A lysine, set in a loop just ahead of a helix, was the most distinctive residue of the site on 30S ribosomal protein S24e from Bacteroidota. The binder was an antibody Fv, with a heavy chain (HC) and a light chain (LC). Every structure and outcome here came from computation, not from an assay.

Target: MKKESKILTLHPEGKKGVNISLTRYEQIKKFIIDTVRTKKEISFGALADLAVSKLTGKFDGKVTWYIVTVKLDLEARRMIERIPGTSPHQLRIPAKKPTDPKK

Starting Fv: VH: EVKLEESGGGLVQPGGSMKLSCVASGIKFKVREMSWVRQSPEKGLEWVAEIRKNPNGVATHYAASVKGRFTISRDDSKSSVYLQMNNLRPEDTGIYYCTTVASYIPNLHYWGQGTSLTVSS VL: DIVLTQSPASLAVSLGQRATISCRASESIDGGPFNQFNWFQQRPGQPPKLLIYATSNLLSGVPARFSGSGSGTDFSLNIHPMEEDDTAMYFCQQLDMDSQTFGGGTKLEIK

A model of the two together, with the target as the first chain:
Amino acid sequence: MKKESKILTLHPEGKKGVNISLTRYEQIKKFIIDTVRTKKEISFGALADLAVSKLTGKFDGKVTWYIVTVKLDLEARRMIERIPGTSPHQLRIPAKKPTDPKK
Amino acid sequence: EVKLEESGGGLVQPGGSMKLSCVASGIKFKVREMSWVRQSPEKGLEWVAEIRKNPNGVATHYAASVKGRFTISRDDSKSSVYLQMNNLRPEDTGIYYCTTVASYIPNLHYWGQGTSLTVSS
Amino acid sequence: DIVLTQSPASLAVSLGQRATISCRASESIDGGPFNQFNWFQQRPGQPPKLLIYATSNLLSGVPARFSGSGSGTDFSLNIHPMEEDDTAMYFCQQLDMDSQTFGGGTKLEIK
């Protein structure tokens, strides 16, 4: 029997990640990206509260564990970032600017 | 204000059974992961069981020391979580706390006042 | 199973001085994306209350005199300056997806 696809998560400090279901990873990634984009900035606590509120009973897994695990992976991949100088730290979508030398 | 109130503790003989209840208010109970943690002078704080909702019902997990003897359940319409404890042993003696799960997300981390269970002849 | 060993079991500290409580894990807590390491305070007759989550983050409302640090197998809670209100039991905790363990506790009192 063929096992479901997995992804090895990353950590922004280079710590060991975990192998998790690619399907579950992508569900949580979509939630985080959509929420952070819509809110423009949001604290991790507020993001986690929304995740618990909207995903409990719909997501096959421990929402609180996956939200932290995938959030760290997305930070390591620079798909979200902490906004410097905020307390508590706020999350946002990094600005995508071309690294074109002509600029 | 969040409140978790346990009840159902008391004195029971070894081999007996007891059912604990925990009623929650001030939170959206149906989305919360719930746990039981017990405390005794000899063993300190010890996680016992947890329950969460998933698409197909509930997922439950137990500490090795209670697996097969204890059953955690929930009734979302009553904002309640339960712990059915069978074949009780003296080492199950302690204060049993109802808690919210996910202690790494601080705004979801609540504890009840506890209910006392004594397993003794 | 990760065993947490707290030391000392009991500690008396003069008002205004520094209290340091240690917690050692039987295995390194640096694997996985978020092995959480927490500290709890339990005053007499009360349930435990979270003070510090993820090693060093203070819960809202916790005084700045509390601090947490550590990595790998060695973690500590510091209280400076020690105040009368800080007399309590303190517990460390580690948790992962389906696992939680607690330290044996440290009784802290004013000398």
């Amino acid at each position: 029997m063929k096992k479901e696809s997995k992804i090895l998560t990353l950590h922004p400090e280079g710590k060991k990640g975990v192998n998790i279901s690619l399907t579950r990873y992508e569900q949580i990634k979509k939630f985080i990206i959509d929420t952070v984009r819509t809110k423009k900035e949001i604290s991790f606590g507020a993001l986690a509260d929304l995740a618990v509120s909207k995903l409990t009973g719909k997501f096959d897994g421990k929402v609180t564990w996956y939200i932290v695990t995938v959030k760290l992976d997305l930070e390591a991949r620079r798909m979200i970032e902490r906004i410097p100088g905020t307390s508590p730290h706020q999350l946002r979508i990094p600005a995508k600017k071309p690294t074109d030398p002509k600029k | 204000e969040v409140k978790l109130e346990e009840s159902g503790g008391g004195l029971v003989q070894p081999g007996g059974s007891m059912k604990l209840s925990c009623v929650a208010s001030g939170i959206k109970f149906k989305v919360r992961e719930m746990s039981w943690v017990r405390q005794s002078p000899e063993k300190g704080l010890e996680w016992v069981a947890e329950i969460r909702k998933n698409p197909n019902g509930v997922a439950t997990h137990y500490a090795a020391s209670v697996k097969g003897r204890f059953t955690i359940s929930r009734d979302d319409s009553k904002s309640s979580v339960y712990l059915q404890m069978n074949n009780l042993r003296p080492e199950d003696t302690g204060i049993y706390y109802c808690t919210t799960v996910a202690s790494y997300i601080p705004n979801l981390h609540y504890w009840g006042q506890g209910t006392s269970l004594t397993v003794s002849s | 199973d990760i065993v947490l060993t707290q030391s000392p079991a009991s500690l008396a500290v003069s008002l205004g001085q520094r209290a340091t409580i240690s917690c050692r894990a039987s295995e390194s807590i640096d694997g996985g994306p978020f092995n959480q390491f927490n500290w709890f305070q339990q005053r007499p007759g009360q349930p435990p209350k979270l003070l510090i989550y993820a090693t060093s983050n203070l819960l809202s409302g916790v005084p700045a005199r509390f601090s947490g640090s550590g990595s790998g197998t060695d973690f500590s809670l510091n209280i400076h300056p020690m105040e009368e209100d800080d007399t309590a039991m303190y517990f460390c905790q580690q948790l992962d997806m389906d696992s939680q363990t607690f330290g044996g506790g440290t009784k802290l009192e004013i000398k």

Numbering runs sequentially along each chain, and binder residues carry HC or LC. In the starting model that lysine, target K62, formed a salt bridge with HC E50 and lay against HC E33 and HC R52. HC Y104 and HC I105 covered the following helix around target T64, while HC V31 rested on target V52, S53 and T56. Each variant was made from the best design so far, called the parent sequence, and compared with it.

The HC R52T/N107Y change hurt predicted binding. The arginine had hydrogen-bonded to the backbone of target G61, and the asparagine had grazed target G45 and D49. The variant could not be placed reliably on the target, so its contacts offered no explanation.

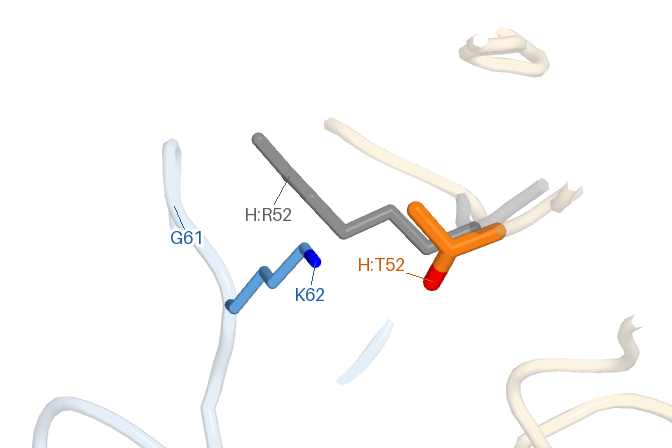
HC R52T is shown beside target G61 and K62, with the old side chain gray, the new one orange and the target residues blue. In every panel, a dashed line is a polar contact in that particular model; the text follows the consensus of the predictions, so the two can differ.

As for HC R52Y, the binder ended up with better predicted binding, and this became the parent sequence. The CDR-H2 tyrosine gave up the hydrogen bond but still lay against target G61 and K62, while HC E33 gained hydrogen bonds to the backbone of target V63 and T64. A neutral ring probably suited the lysine's hydrocarbon stem better than another positive side chain did.

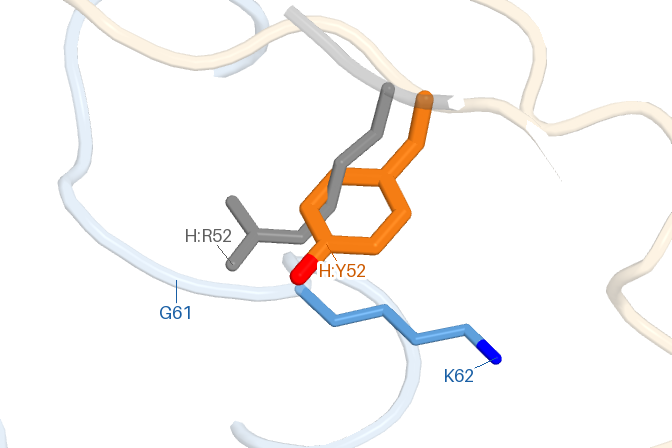
HC R52Y is shown with target G61 and K62.

In simulations of the complex, the HC P55K/LC Q36F variant was predicted to bind more favorably than the parent sequence, and both mutations were kept. Unlike proline, lysine has a backbone NH to donate, and HC K55 made a backbone hydrogen bond with F59 in the target loop. In CDR-L1, LC F36 settled against target V68, a nonpolar residue the glutamine had only brushed. Either gain may have outweighed the losses, which included the bonds from HC E33 to target V63 and from LC G32 to target K16.

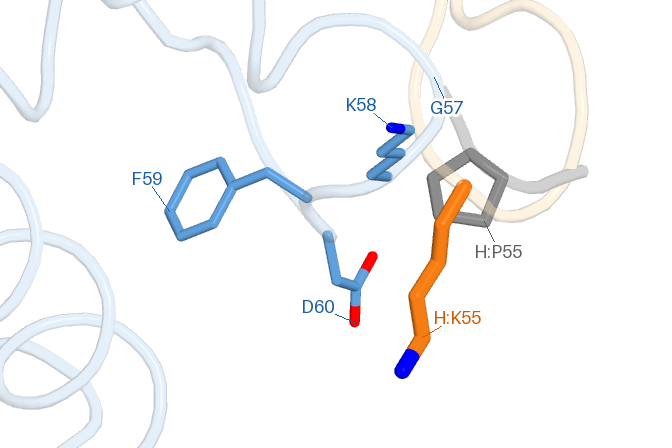
HC P55K is shown along target G57, K58, F59 and D60.

The sequence containing HC N54E/Y104F was predicted to bind more loosely and was dropped. The glutamate put a negative charge near target D60, where the asparagine had been neutral. In CDR-H3, the tyrosine had rested on target T64 and W65, but phenylalanine only skimmed target F44 and V68. Repulsion and lost packing were both plausible causes.

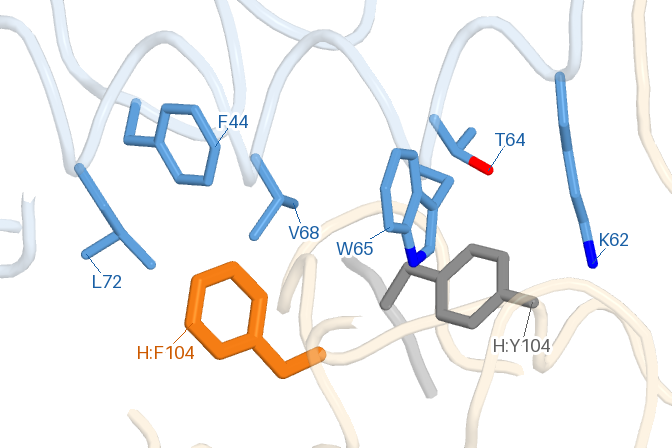
HC Y104F is shown among target F44, T64, W65 and V68.

The HC V31L/LC D30T change hurt modelled binding. The CDR-H1 leucine kept the valine's contact with target T56 but lost target V52. The LC aspartate had lain at the edge of target K15 and K16, perhaps offering a weak attraction, whereas threonine made no lasting contact.

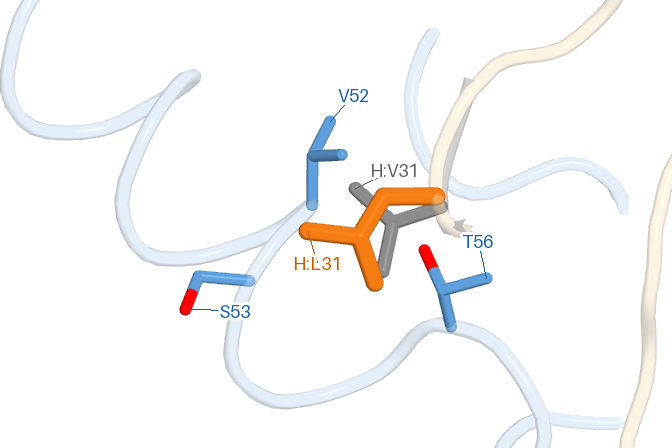
HC V31L is shown with target V52, S53 and T56.

With HC Y52K, the binder ended up with far worse predicted binding. The ring that had lain on target K62 was gone, and no dependable arrangement of the complex emerged. Repulsion between the lysines may have contributed, although arginine had been accommodated here, so the loss of a flat side-chain group may also have mattered.

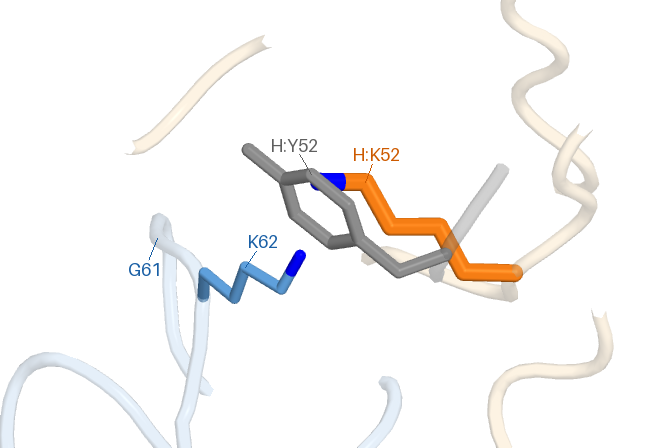
HC Y52K is shown near target G61 and K62.

In simulations, the HC Y52D variant was predicted to bind far less favorably than the parent sequence. Aspartate hardly reached target K62, and HC E33 lost its packing against target T64. An opposite charge was apparently no substitute for the reach and broad face of tyrosine.

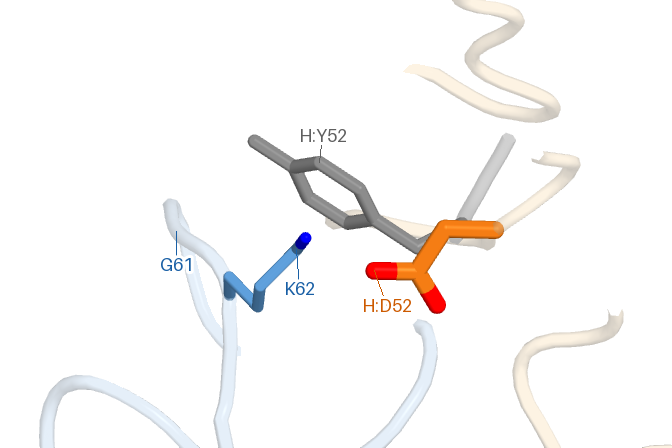
HC Y52D is shown next to target G61 and K62.

The sequence containing HC Y104E was predicted to bind more loosely. The side chain left target T64 and W65 for target F44 and G45, close to the acidic target D49. It probably paid both for lost aromatic packing and for bringing like charges together.

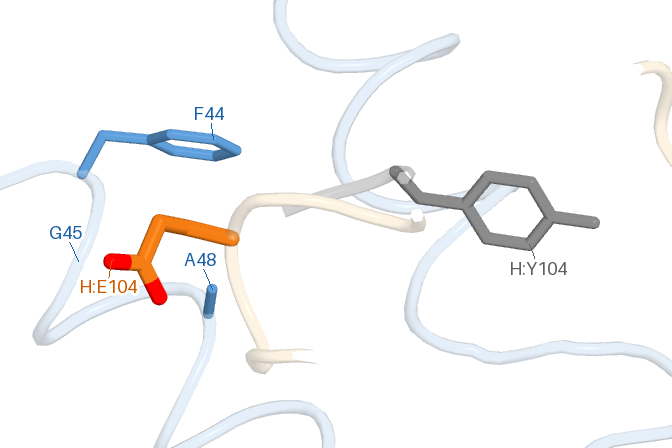
HC Y104E is shown with target F44, G45 and A48, with the old binder laid onto the new pose.

The HC K53R/LC L95E change helped predicted binding, and both mutations entered the parent sequence. Arginine only grazed target T56 and G57, where lysine had leaned on T56, and LC position 95 made no persistent contact before or after. HC E33 regained its hydrogen bond to the backbone of target V63. The mutated residues' own contacts did not explain the gain, so it may have been indirect.

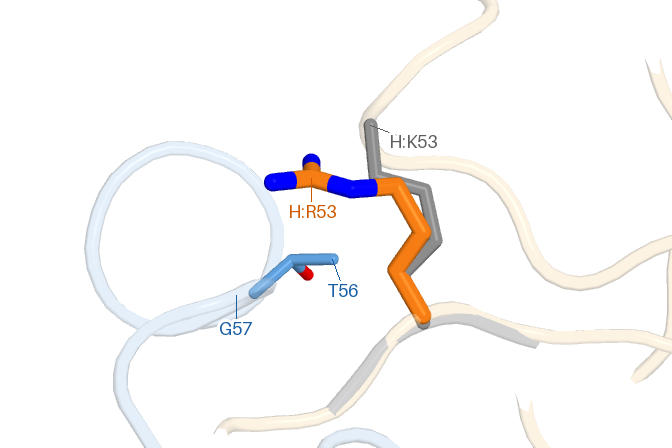
HC K53R is shown beside target T56 and G57.

As for HC V101E/LC N35S, the binder ended up with far worse modelled binding. The valine had lightly touched target K62, the glutamate instead brushed target T64, and LC position 35 stayed out of regular contact. The Fv shifted, gaining a salt bridge from HC E33 to target K62 and a hydrogen bond from HC S103 to target D49. These apparently did not repay the loss of the bonds from HC V31 to target T56 and from HC E33 to the target backbone.

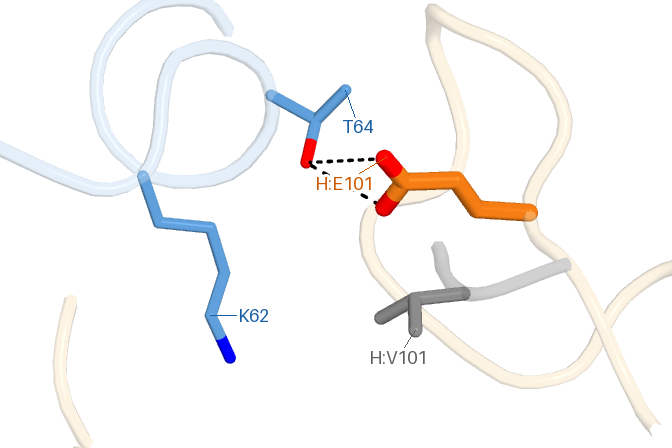
HC V101E is shown with target K62 and T64.

In simulations, the HC V31L/I105S variant was predicted to bind less favorably than the parent sequence. Leucine lost target V52 and the hydrogen bond to target T56. Isoleucine had covered target A48, T64 and V68, a largely nonpolar patch spanning two helices, which the small, polar serine left. HC E33 also lost its bonds to the target backbone. Either mutation could have been responsible.

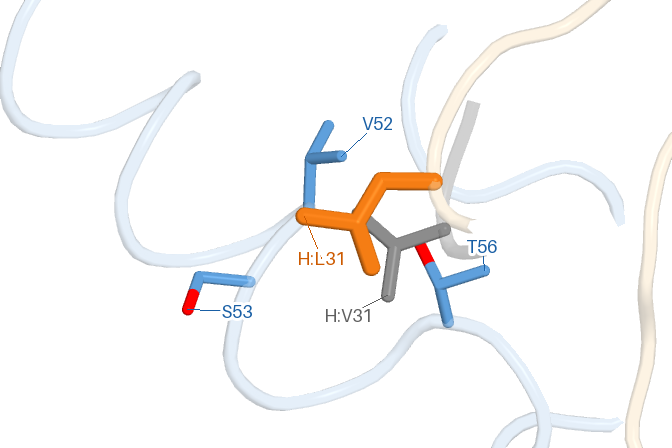
HC V31L is shown against target V52, S53 and T56.

The sequence containing HC V101E/LC M97E was predicted to bind far more loosely. HC E101 hydrogen-bonded to target T64, and LC E97 kept the methionine's contacts with target K62 and W65 while adding a hydrogen bond to target Y66. Yet the Fv shifted again, and the same HC V31 and HC E33 bonds broke. HC V101E, common to both shifted variants, was the likelier cause, though it was never tested alone.

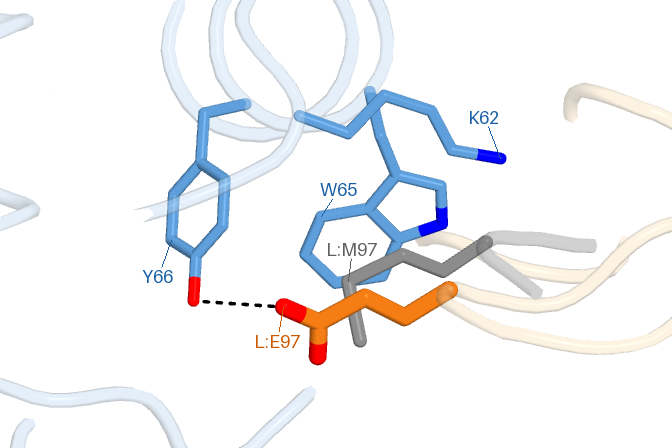
LC M97E is shown with target K62, W65 and Y66.

The LC F36L change hurt computed binding. Leucine did not hold the phenylalanine's contact with target V68, and HC E33 lost its bond to target V63, although HC Y104 gained one to target T64. Being nonpolar seemed insufficient here without the ring's reach.

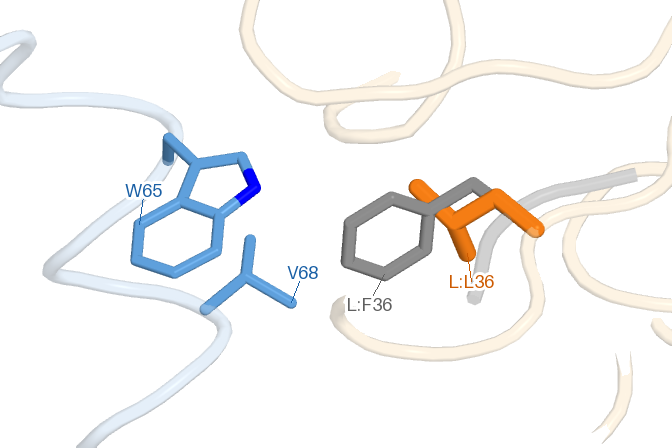
LC F36L is shown near target W65 and V68.

With HC N54S/I105S, predicted binding ended up far worse. HC S54 gained a hydrogen bond to target D60, but HC S105 abandoned the isoleucine's patch and merely skirted target G45 and D49. HC Y104 lost target W65, and the bonds from HC N107 to target G45 and from HC E33 to target V63 disappeared. The isoleucine may therefore have helped to seat its CDR-H3 neighbors.

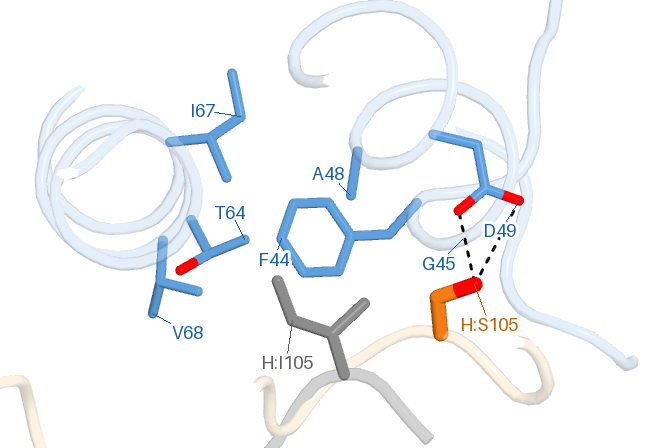
HC I105S is shown among target G45, A48, D49, T64 and V68.

In simulations, the HC R53K/LC L59A variant was predicted to bind about as favorably as the parent sequence, which was retained. The restored lysine leaned on target T56 again, and LC position 59 had no stable contact either way. This hinted that the earlier gain owed more to LC L95E than to HC K53R, though neither was isolated.

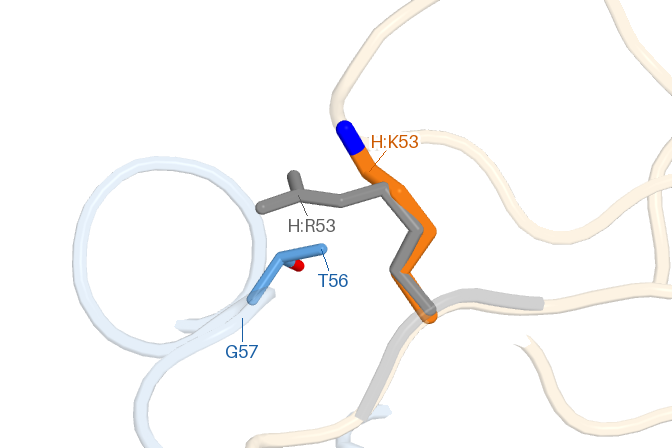
HC R53K is shown with target T56 and G57.

The sequence containing HC V31L alone was predicted to bind more loosely. Leucine still met target T56 but lost target V52, target S53 and the backbone hydrogen bond. The compact, beta-branched valine probably fitted this helix end better than a longer side chain could.

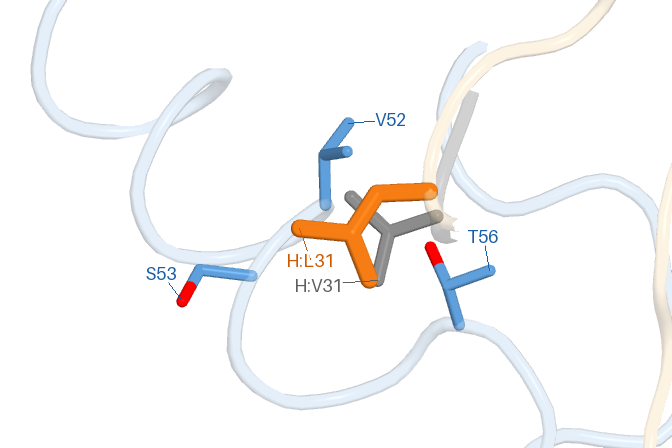
HC V31L is shown beside target V52, S53 and T56.

The best design overall carried HC R52Y/K53R/P55K and LC Q36F/L95E. It was predicted to bind far better than the starting Fv, with a confidently modelled interface.

Its sequence: VH: EVKLEESGGGLVQPGGSMKLSCVASGIKFKVREMSWVRQSPEKGLEWVAEIYRNKNGVATHYAASVKGRFTISRDDSKSSVYLQMNNLRPEDTGIYYCTTVASYIPNLHYWGQGTSLTVSS VL: DIVLTQSPASLAVSLGQRATISCRASESIDGGPFNFFNWFQQRPGQPPKLLIYATSNLLSGVPARFSGSGSGTDFSLNIHPMEEDDTAMYFCQQEDMDSQTFGGGTKLEIK

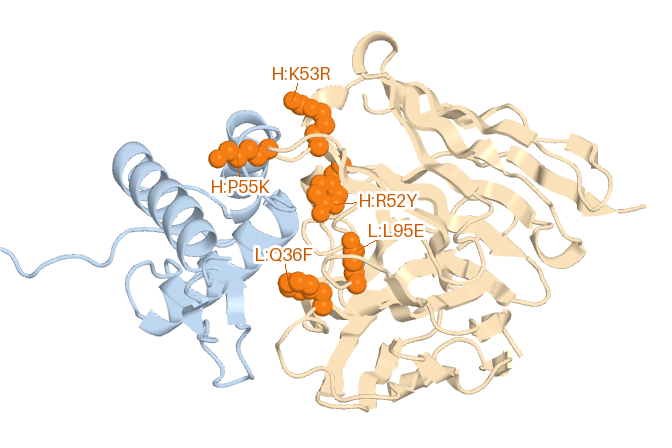
The whole final complex is shown with the target pale blue, the binder pale orange and the side chains that differ from the start as orange spheres.

Around target K62, the predictions favored tyrosine at HC 52, alongside the HC E50 salt bridge and the bonds from HC E33 to the backbone of target V63 and T64. On the target helices they favored substantial aromatic or nonpolar side chains: HC Y104 on W65 and V68, HC I105 on A48, T64 and V68, and LC F36 on V68. Along the target loop, the preferred design used a compact valine at HC 31 and backbone hydrogen bonds from HC V31, HC K55 and LC M97.

The predictions disfavored charged residues at HC 52, glutamate at HC 104, and leucine at HC 31 or LC 36. On the evidence of paired mutations only, they also disfavored serine at HC 105 and glutamate at HC 54 or HC 101. New polar contacts did not improve predicted binding when they came at the expense of this packing and these backbone bonds.